# Side-chain swaps in a minibinder against a Swt1-like HEPN domain protein

## The starting design and its site

The starting design was an 82-residue helical minibinder that lay with its third and fourth helices against a Swt1-like HEPN domain-containing protein from Bacteroidota. The target sequence may represent a single domain of that protein. All structures and binding effects described here were computed, and none was tested by experiment.

Target sequence: MMKLKFDDFCKASEIAFQKKKIDAAVLIIWYHQKVSNRNSISINEINNYFKQAHLPEYNKFRLSEHLRLDKRITKGENGNYKLNRAILEVLDQKFNHLFEDETKIQLQISLENTPFLENTDIENAHKMAELYLIIFCFENSARHFILKIFSSNFGEDWWNIIKNTDFKKKVEERMSREQKLKWICQRGTSPLFYLDWSDLLKIIRKYENLFTPFIADLKFIELRFEELERVRNIIAHNGIIPDKNDINRLILYFQDWCKQLKKLSI

Starting binder sequence: MSERLSDEEVNQIAEGFLEEAREADAAGEELTEEEVDARVDEARPRVGKGNLERALAVAAFRAPNSPNFRPFRKANARLIDS

The predicted pose of the binder on its target:
């Protein structure tokens, strides 16, 4: 998981432009704690990082004094140093994105400057984003499952073989609207991407006998999809944070869905 | 009129369809849509529409690449729409 080179971290953190040498050392300690198997760093190791960053070496006695006095820094084993929990969490929020793979969308904005927001609004936005990850995976897992069942039963041409005019009409209308707007990208290549949560439930109900051999209690799954529709719509439309019971229900239903379907994916 | 069969009974019917397709493959024969439709139509009053749909779904999932199973896939599509 650790893929970040020190030179890249130095550029991203602007270590050469820190006003105080101790602030650069704090960044170095953080980097070391993230990339090594050890939770602490020695004075000599800190100075090796200063050398690698092409910065003047920190006087060992002055560095030792500054490390001891700085409230962000605590002692580790064998006279080594580490960051306290509070500053670790701050720097994690600032820099953990540097360890993420290239497929993640990189944000280069400061949400704290959004007009008319309070601190709780940003916390709620982050929580809502985590819930959206669950909804995205759940809904698309259901789409892919339906596709696998239909493809298995009817082959690659399954869309033309099934005689469901209501769903075909809905998909064709949605695709036609997007083609009229030549500047908007199409949603996807499969008809199932043009169906929402409630449509997926209706498909499973209508073709129940195709799905029931593979799900121990399909009617229980159908009920869960129905119960989650409101929560899904709140999350998708940036509404109020769902209450704790709805969040726990969403997580539990997703985990159970994954457990039941894992056997079929293998 | 037909009661919902157990999963084991449905699996036995599915194995029958798979065995028929395998026997045709081994004999170098090609099953026609008409032959398979007639077999499904004959079984429907005894087994029931829903139970046949379940059995054909199980068989299709287990044997996706058999050319002699393709008529059974088409028969299930017609059964579902009937």
């Amino acid at each position: 998981m650790m893929k970040l080179k020190f030179d890249d971290f130095c550029k991203a953190s602007e270590i050469a432009f820190q006003k105080k040498k101790i602030d650069a050392a704090v960044l170095i300690i953080w980097y070391h704690q993230k990339v090594s198997n050890r939770n602490s760093i020695s004075i000599n190791e800190i100075n090796n990082y200063f050398k690698q960053a092409h910065l003047p070496e920190y006087n060992k006695f002055r560095l030792s004094e500054h490390l001891r006095l700085d409230k962000r820094i605590t002692k580790g084993e064998n006279g080594n140093y580490k960051l306290n929990r509070a500053i670790l969490e701050v720097l994690d929020q600032k820099f953990n994105h540097l360890f993420e793979d290239e497929t993640k969308i990189q944000l280069q904005i400061s949400l704290e400057n959004t007009p008319f927001l309070e601190n709780t609004d940003i916390e709620n936005a982050h929580k809502m984003a985590e819930l959206y990850l669950i909804i995205f995976c759940f809904e698309n897992s259901a789409r892919h499952f339906i596709l696998k069942i239909f493809s298995s039963n009817f082959g690659e041409d399954w869309w033309n073989i099934i005689k469901n005019t209501d769903f075909k009409k809905k998909v064709e209308e949605r695709m036609s609207r997007e083609q009229k707007l030549k500047w908007i990208c199409q949603r996807g290549t499969s008809p199932l991407f043009y169906l929402d949560w409630s449509d997926l439930l209706k498909i499973i109900r209508k073709y129940e006998n195709l799905f029931t051999p593979f799900i121990a209690d399909l009617k229980f799954i159908e009920l869960r999809f129905e119960e989650l529709e409101r929560v899904r719509n709140i999350i998708a439309h940036n509404g109020i944070i769902p209450d704790k019971n709805d969040i726990n229900r969403l997580i539990l239903y997703f985990q159970d869905w994954c457990k039941q379907l894992k056997k079929l994916s293998i | 009129m037909s009661e919902r069969l157990s999963d084991e009974e449905v699996n036995q019917i599915a194995e029958g369809f798979l065995e028929e397709a395998r026997e045709a493959d081994a004999a170098g024969e090609e099953l026609t849509e008409e032959e398979v439709d007639a077999r499904v139509d004959e079984a429907r009053p005894r087994v029931g529409k829903g139970n046949l749909e379940r059995a054909l779904a199980v068989a299709a999932f287990r044997a996706p690449n058999s050319p002699n199973f393709r008529p059974f896939r088409k028969a299930n599509a017609r059964l579902i729409d009937s």

On binder helix 3, Phe61 rested against target Lys148, Ile149 and Phe214. Binder Ala57, Val58 and Ala60 met target Leu210, Pro213 and Asn153, respectively. Binder Glu53 hydrogen-bonded to target Asn209, and binder Arg54 lay along Asn209 and Pro213.

On helix 4, Arg73 hydrogen-bonded to the backbone of target Ser152, and Asn76 to target Asn153. Binder Ala77 and Ile80 covered target Phe154, with Ile80 also reaching Tyr207 and Leu210, while binder Asp81 touched target Lys163. From a loop near the binder's N-terminus, Arg4 formed a hydrogen bond with target Thr212.

Each variant was built on the best design so far, called the template, and compared with it. Swaps always refer to binder residues.

## Nonpolar contacts of helices 3 and 4

F61W, in helix 3, was predicted to bind more tightly than the starting design. Tryptophan kept the contacts that phenylalanine had made with target Lys148, Ile149 and Phe214, and extended to Leu264. The larger indole ring probably filled this mostly nonpolar patch more completely, with the hydrocarbon stem of Lys148 offering further surface to lie against. This variant became the template.

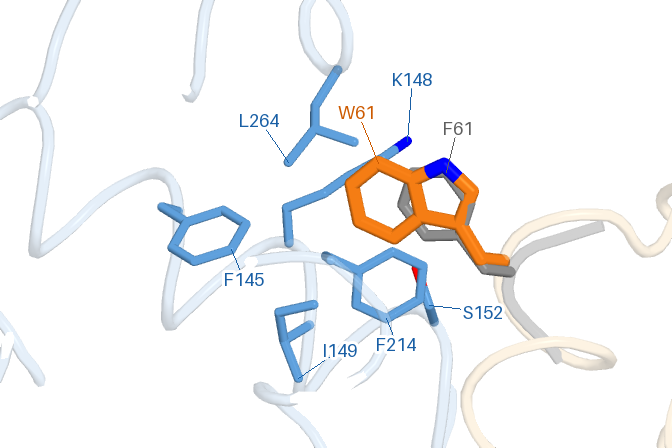
F61W beside target Lys148, Ile149, Phe214 and Leu264, with the old side chain in gray, the new one in orange and target residues in blue. Each close-up shows one of several predicted models, with close polar atoms joined by dashes; only those that persist from model to model count as bonds in the text.

I80L, in helix 4, scored about level with the template. Leucine still touched target Phe154 and Tyr207 but no longer Leu210. Elsewhere, binder Asp81 gained a salt bridge to target Lys163 and binder Arg54 reached Thr212, while binder Glu53 lost its packing against Asn209. These small changes may have offset one another, as might be expected from exchanging two nonpolar side chains of equal size. Ile80 was retained.

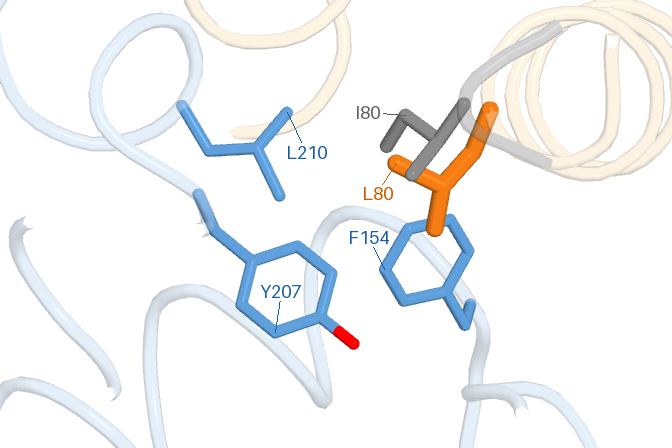
I80L with target Phe154, Tyr207 and Leu210.

## Around target Asn153

A variant combining L56Y in helix 3 with R73D in helix 4 was inferior by the score. Position 56 only grazed target Asn153, whether as leucine or tyrosine. At position 73, aspartate stayed against target Phe154 but lost arginine's contact with Asn153 and its hydrogen bond to the Ser152 backbone. A short carboxylate cannot donate a hydrogen bond to a backbone carbonyl, which offers a plausible explanation, although the two swaps were not separated. Neither was kept.

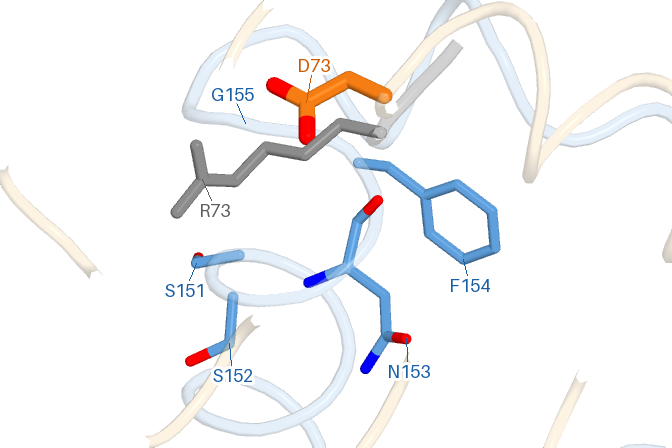
R73D next to the target segment from Ser151 to Gly155.

With R4Y in the N-terminal loop and N76I in helix 4, the modelled interaction got stronger. Tyr4 gave up the hydrogen bond to target Thr212 and made only glancing contact there. Ile76 likewise lost the hydrogen bond to target Asn153, and sat loosely beside Asn153 and Phe154. The contacts therefore did not explain the gain. A nonpolar residue may suit the neighborhood of Phe154, but neither swap could be credited alone. Both entered the template.

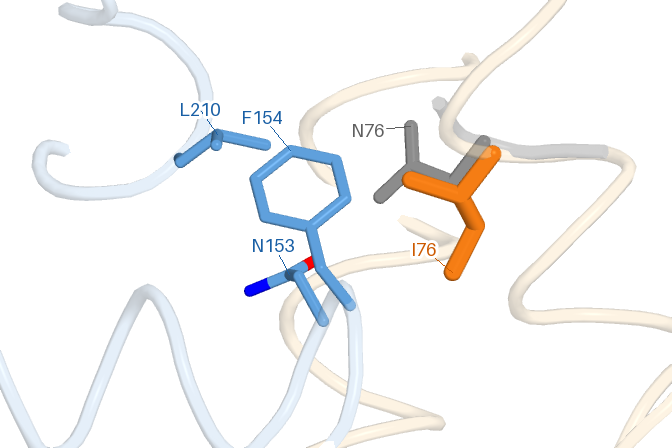
N76I near target Asn153, Phe154 and Leu210.

## The edge at target Asn209

Pairing E53A in helix 3 with I80L in helix 4 gave a variant that scored far below the template. Alanine could not make glutamate's hydrogen bond to target Asn209, and merely brushed Asn209 and Leu210. Leu80 this time kept target Phe154 and Leu210 but lost Tyr207. Because I80L alone had made little difference on an earlier template, the removal of Glu53 was the likelier cause. The pair was discarded.

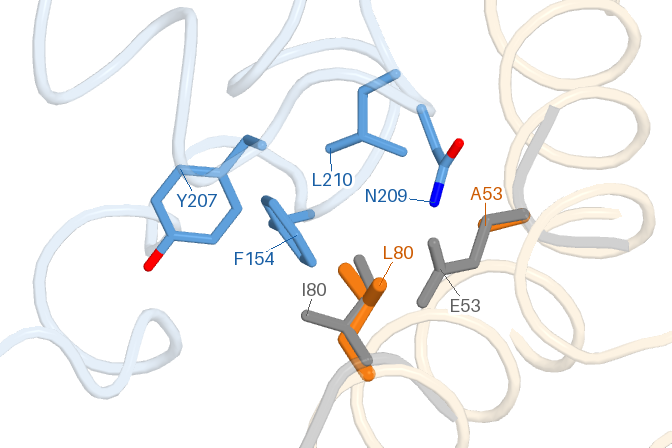
E53A and I80L with target Phe154, Tyr207, Asn209 and Leu210.

R54K, in helix 3, was less likely to bind, by the model. Lysine preserved the positive charge and the contacts with target Asn209 and Pro213, and even added one with Thr212, so lost contacts could not account for the result. Arginine's flat guanidinium group may simply lie better on this surface. Arg54 stayed.

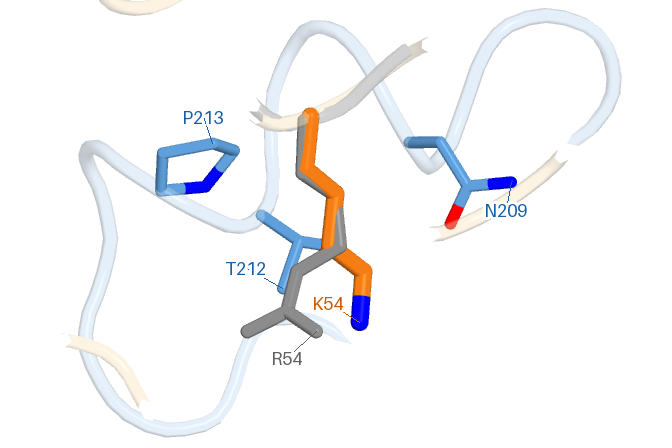
R54K alongside target Asn209, Thr212 and Pro213.

E53R, one residue earlier in the helix, was predicted to bind much more weakly. Glutamate had packed against target Asn209 and hydrogen-bonded to it, whereas the arginine variant could not be placed on the target with confidence. Taken with the alanine variant, this suggested that position 53 needs a hydrogen-bond acceptor of suitable reach, which neither replacement supplies. The template kept Glu53.

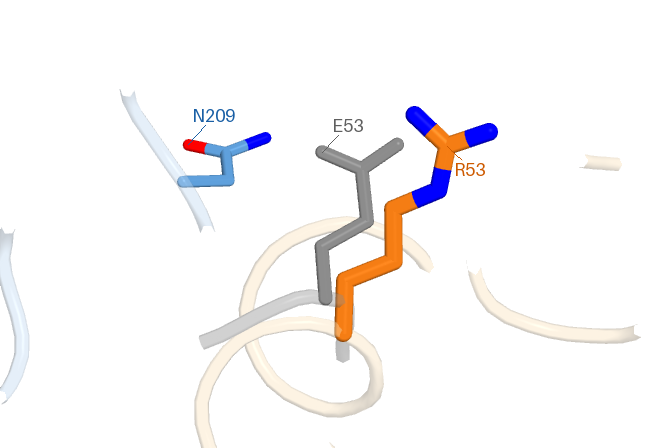
E53R and target Asn209.

## Helix 4 and the segment around target Phe154

Y4L in the loop, together with A77D in helix 4, was far inferior by the score. No reliable binding arrangement emerged, so the new contacts could not be read. In the template, Tyr4 had hardly touched target Thr212, while Ala77 sat directly on Phe154. Pressing a charged group against that aromatic ring would be costly, making A77D the more probable cause, though a contribution from Y4L was not excluded. Both swaps were dropped.

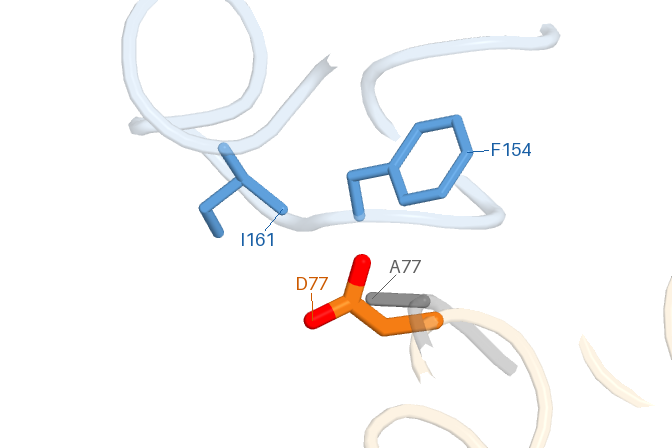
A77D with target Phe154 and Ile161.

The modelled interaction became much weaker when R73K and I80F were introduced together in helix 4. Lysine still lay against target Asn153 and Phe154, but the hydrogen bond to the Ser152 backbone was gone. Phe80 retained target Tyr207 and Leu210 while losing Phe154, perhaps because its rigid ring could not settle where isoleucine had. Either loss could have mattered, and the template was left unchanged.

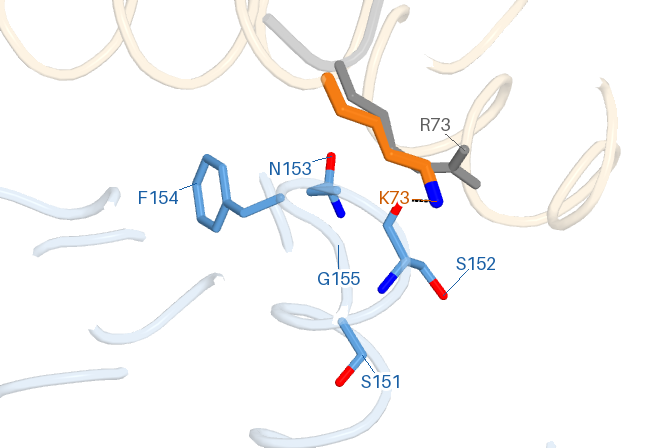
R73K beside target Ser152, Asn153, Phe154 and Gly155.

R73H on its own scored far above the template. Histidine maintained the hydrogen bond to the target Ser152 backbone and the packing on Asn153 and Phe154. It also lay against Gly155 and hydrogen-bonded to its backbone. An imidazole can both donate and accept hydrogen bonds, and its compact ring probably matched the exposed main chain at this helix end better than the long, flexible arginine. His73 was carried forward.

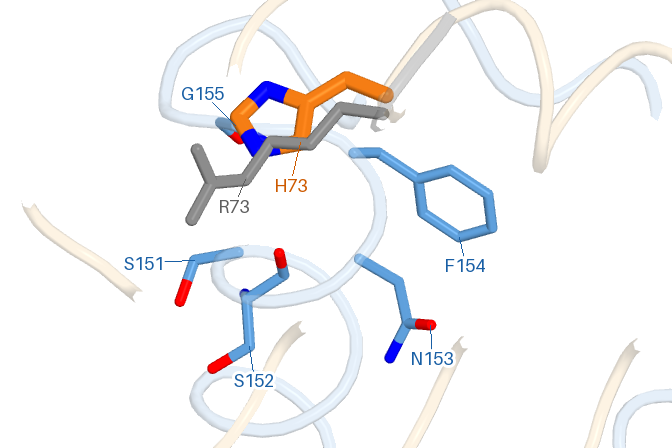
R73H with the target stretch from Ser151 to Gly155.

H73L, at the same helix 4 position, made binding far less likely in the model. Leucine touched only target Asn153, losing the hydrogen bonds to Ser152 and Gly155 and the packing on Phe154 and Gly155. Similar bulk was evidently insufficient. Every variant here that lacked the backbone hydrogen bond had fared worse than its template, which pointed to a need for well-placed polar atoms. His73 remained.

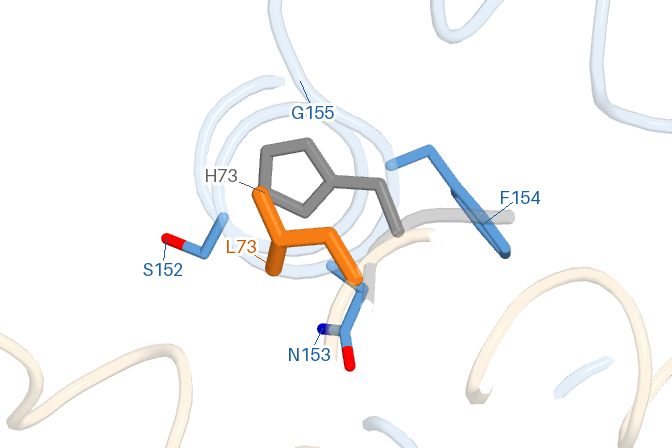
H73L facing target Ser152, Asn153, Phe154 and Gly155.

## Positions outside the contact surface

L52A, in helix 3, was predicted to bind far more weakly. Leu52 had made no consistent contact with the target, yet the alanine variant had no dependable placement on it. The interface contacts gave no explanation. Leucine may support the binder's own fold, holding helix 3 and the adjacent Glu53 in position. The swap was not adopted.

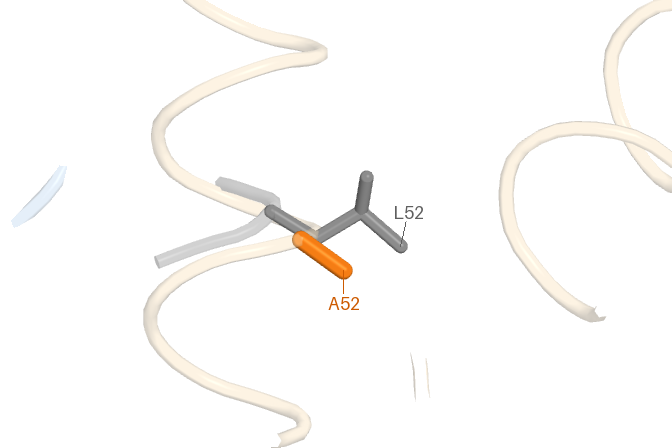
L52A, with the variant superimposed on the template's pose and no target residue near enough to be drawn.

E9Q in helix 1, combined with E30R in a loop, left the score essentially unchanged. Neither position engaged the target steadily, before or after. The pair made the binder more positive, but apparently too far from the site to matter. Both glutamates were retained.

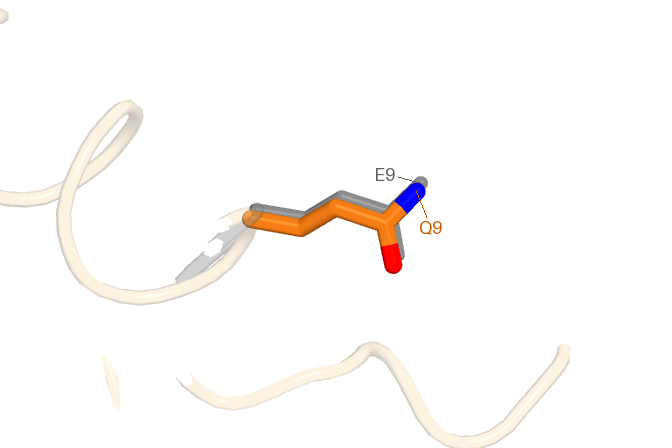
E9Q, with no target residue close enough to be shown.

N11D, in helix 1, was about as likely to bind as the template, by the model. Neither asparagine nor the similarly shaped aspartate made lasting contact with the target, so the added negative charge probably had little to act on. Asn11 was kept.

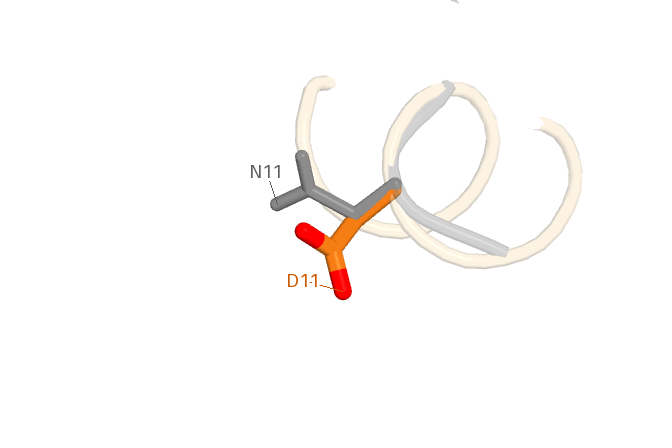
N11D, with no target residue within the view.

## What the target favors

The best design carried R4Y, F61W, R73H and N76I. It scored far above the starting design, and its interface was predicted with confidence. In this model, binder Trp61 also reached target Phe145, and binder Ile76 packed against target Asn153 and Phe154.

Final binder sequence: MSEYLSDEEVNQIAEGFLEEAREADAAGEELTEEEVDARVDEARPRVGKGNLERALAVAAWRAPNSPNFRPFHKAIARLIDS

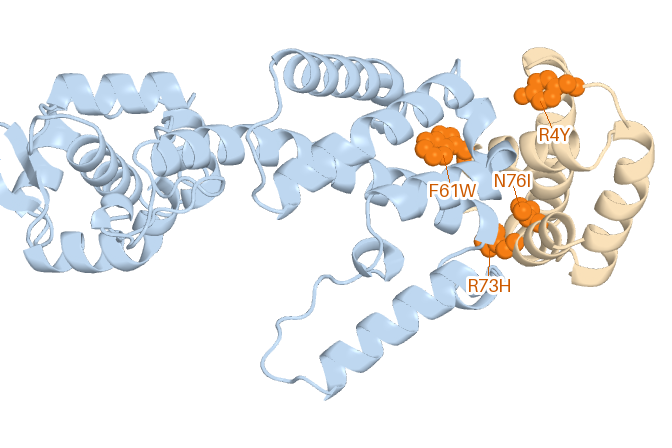
The whole final complex, with the target in pale blue, the binder in pale orange and the side chains that differ from the start as orange spheres.

The predictions favored a nonpolar center flanked by precisely placed hydrogen bonds. Binder position 61 preferred a large aromatic, tryptophan, for the patch formed by target Phe145, Lys148, Ile149, Phe214 and Leu264. Target Phe154 was best covered by a small residue at 77 and an aliphatic one at 80, where isoleucine and leucine performed alike. Ile76 and Tyr4 were favored only as a pair. At the edges, the models favored histidine at 73 for the backbone of target Ser152 and Gly155, glutamate at 53 for Asn209, and arginine over lysine at 54.

The predictions argued against reversing the charge at 53, putting leucine at 73, or trimming Leu52 despite its lack of target contact. On the weaker evidence of paired swaps, they also disfavored alanine at 53, aspartate or lysine at 73, aspartate at 77 and phenylalanine at 80. The charge changes tried at 9, 11 and 30 had little predicted effect on binding.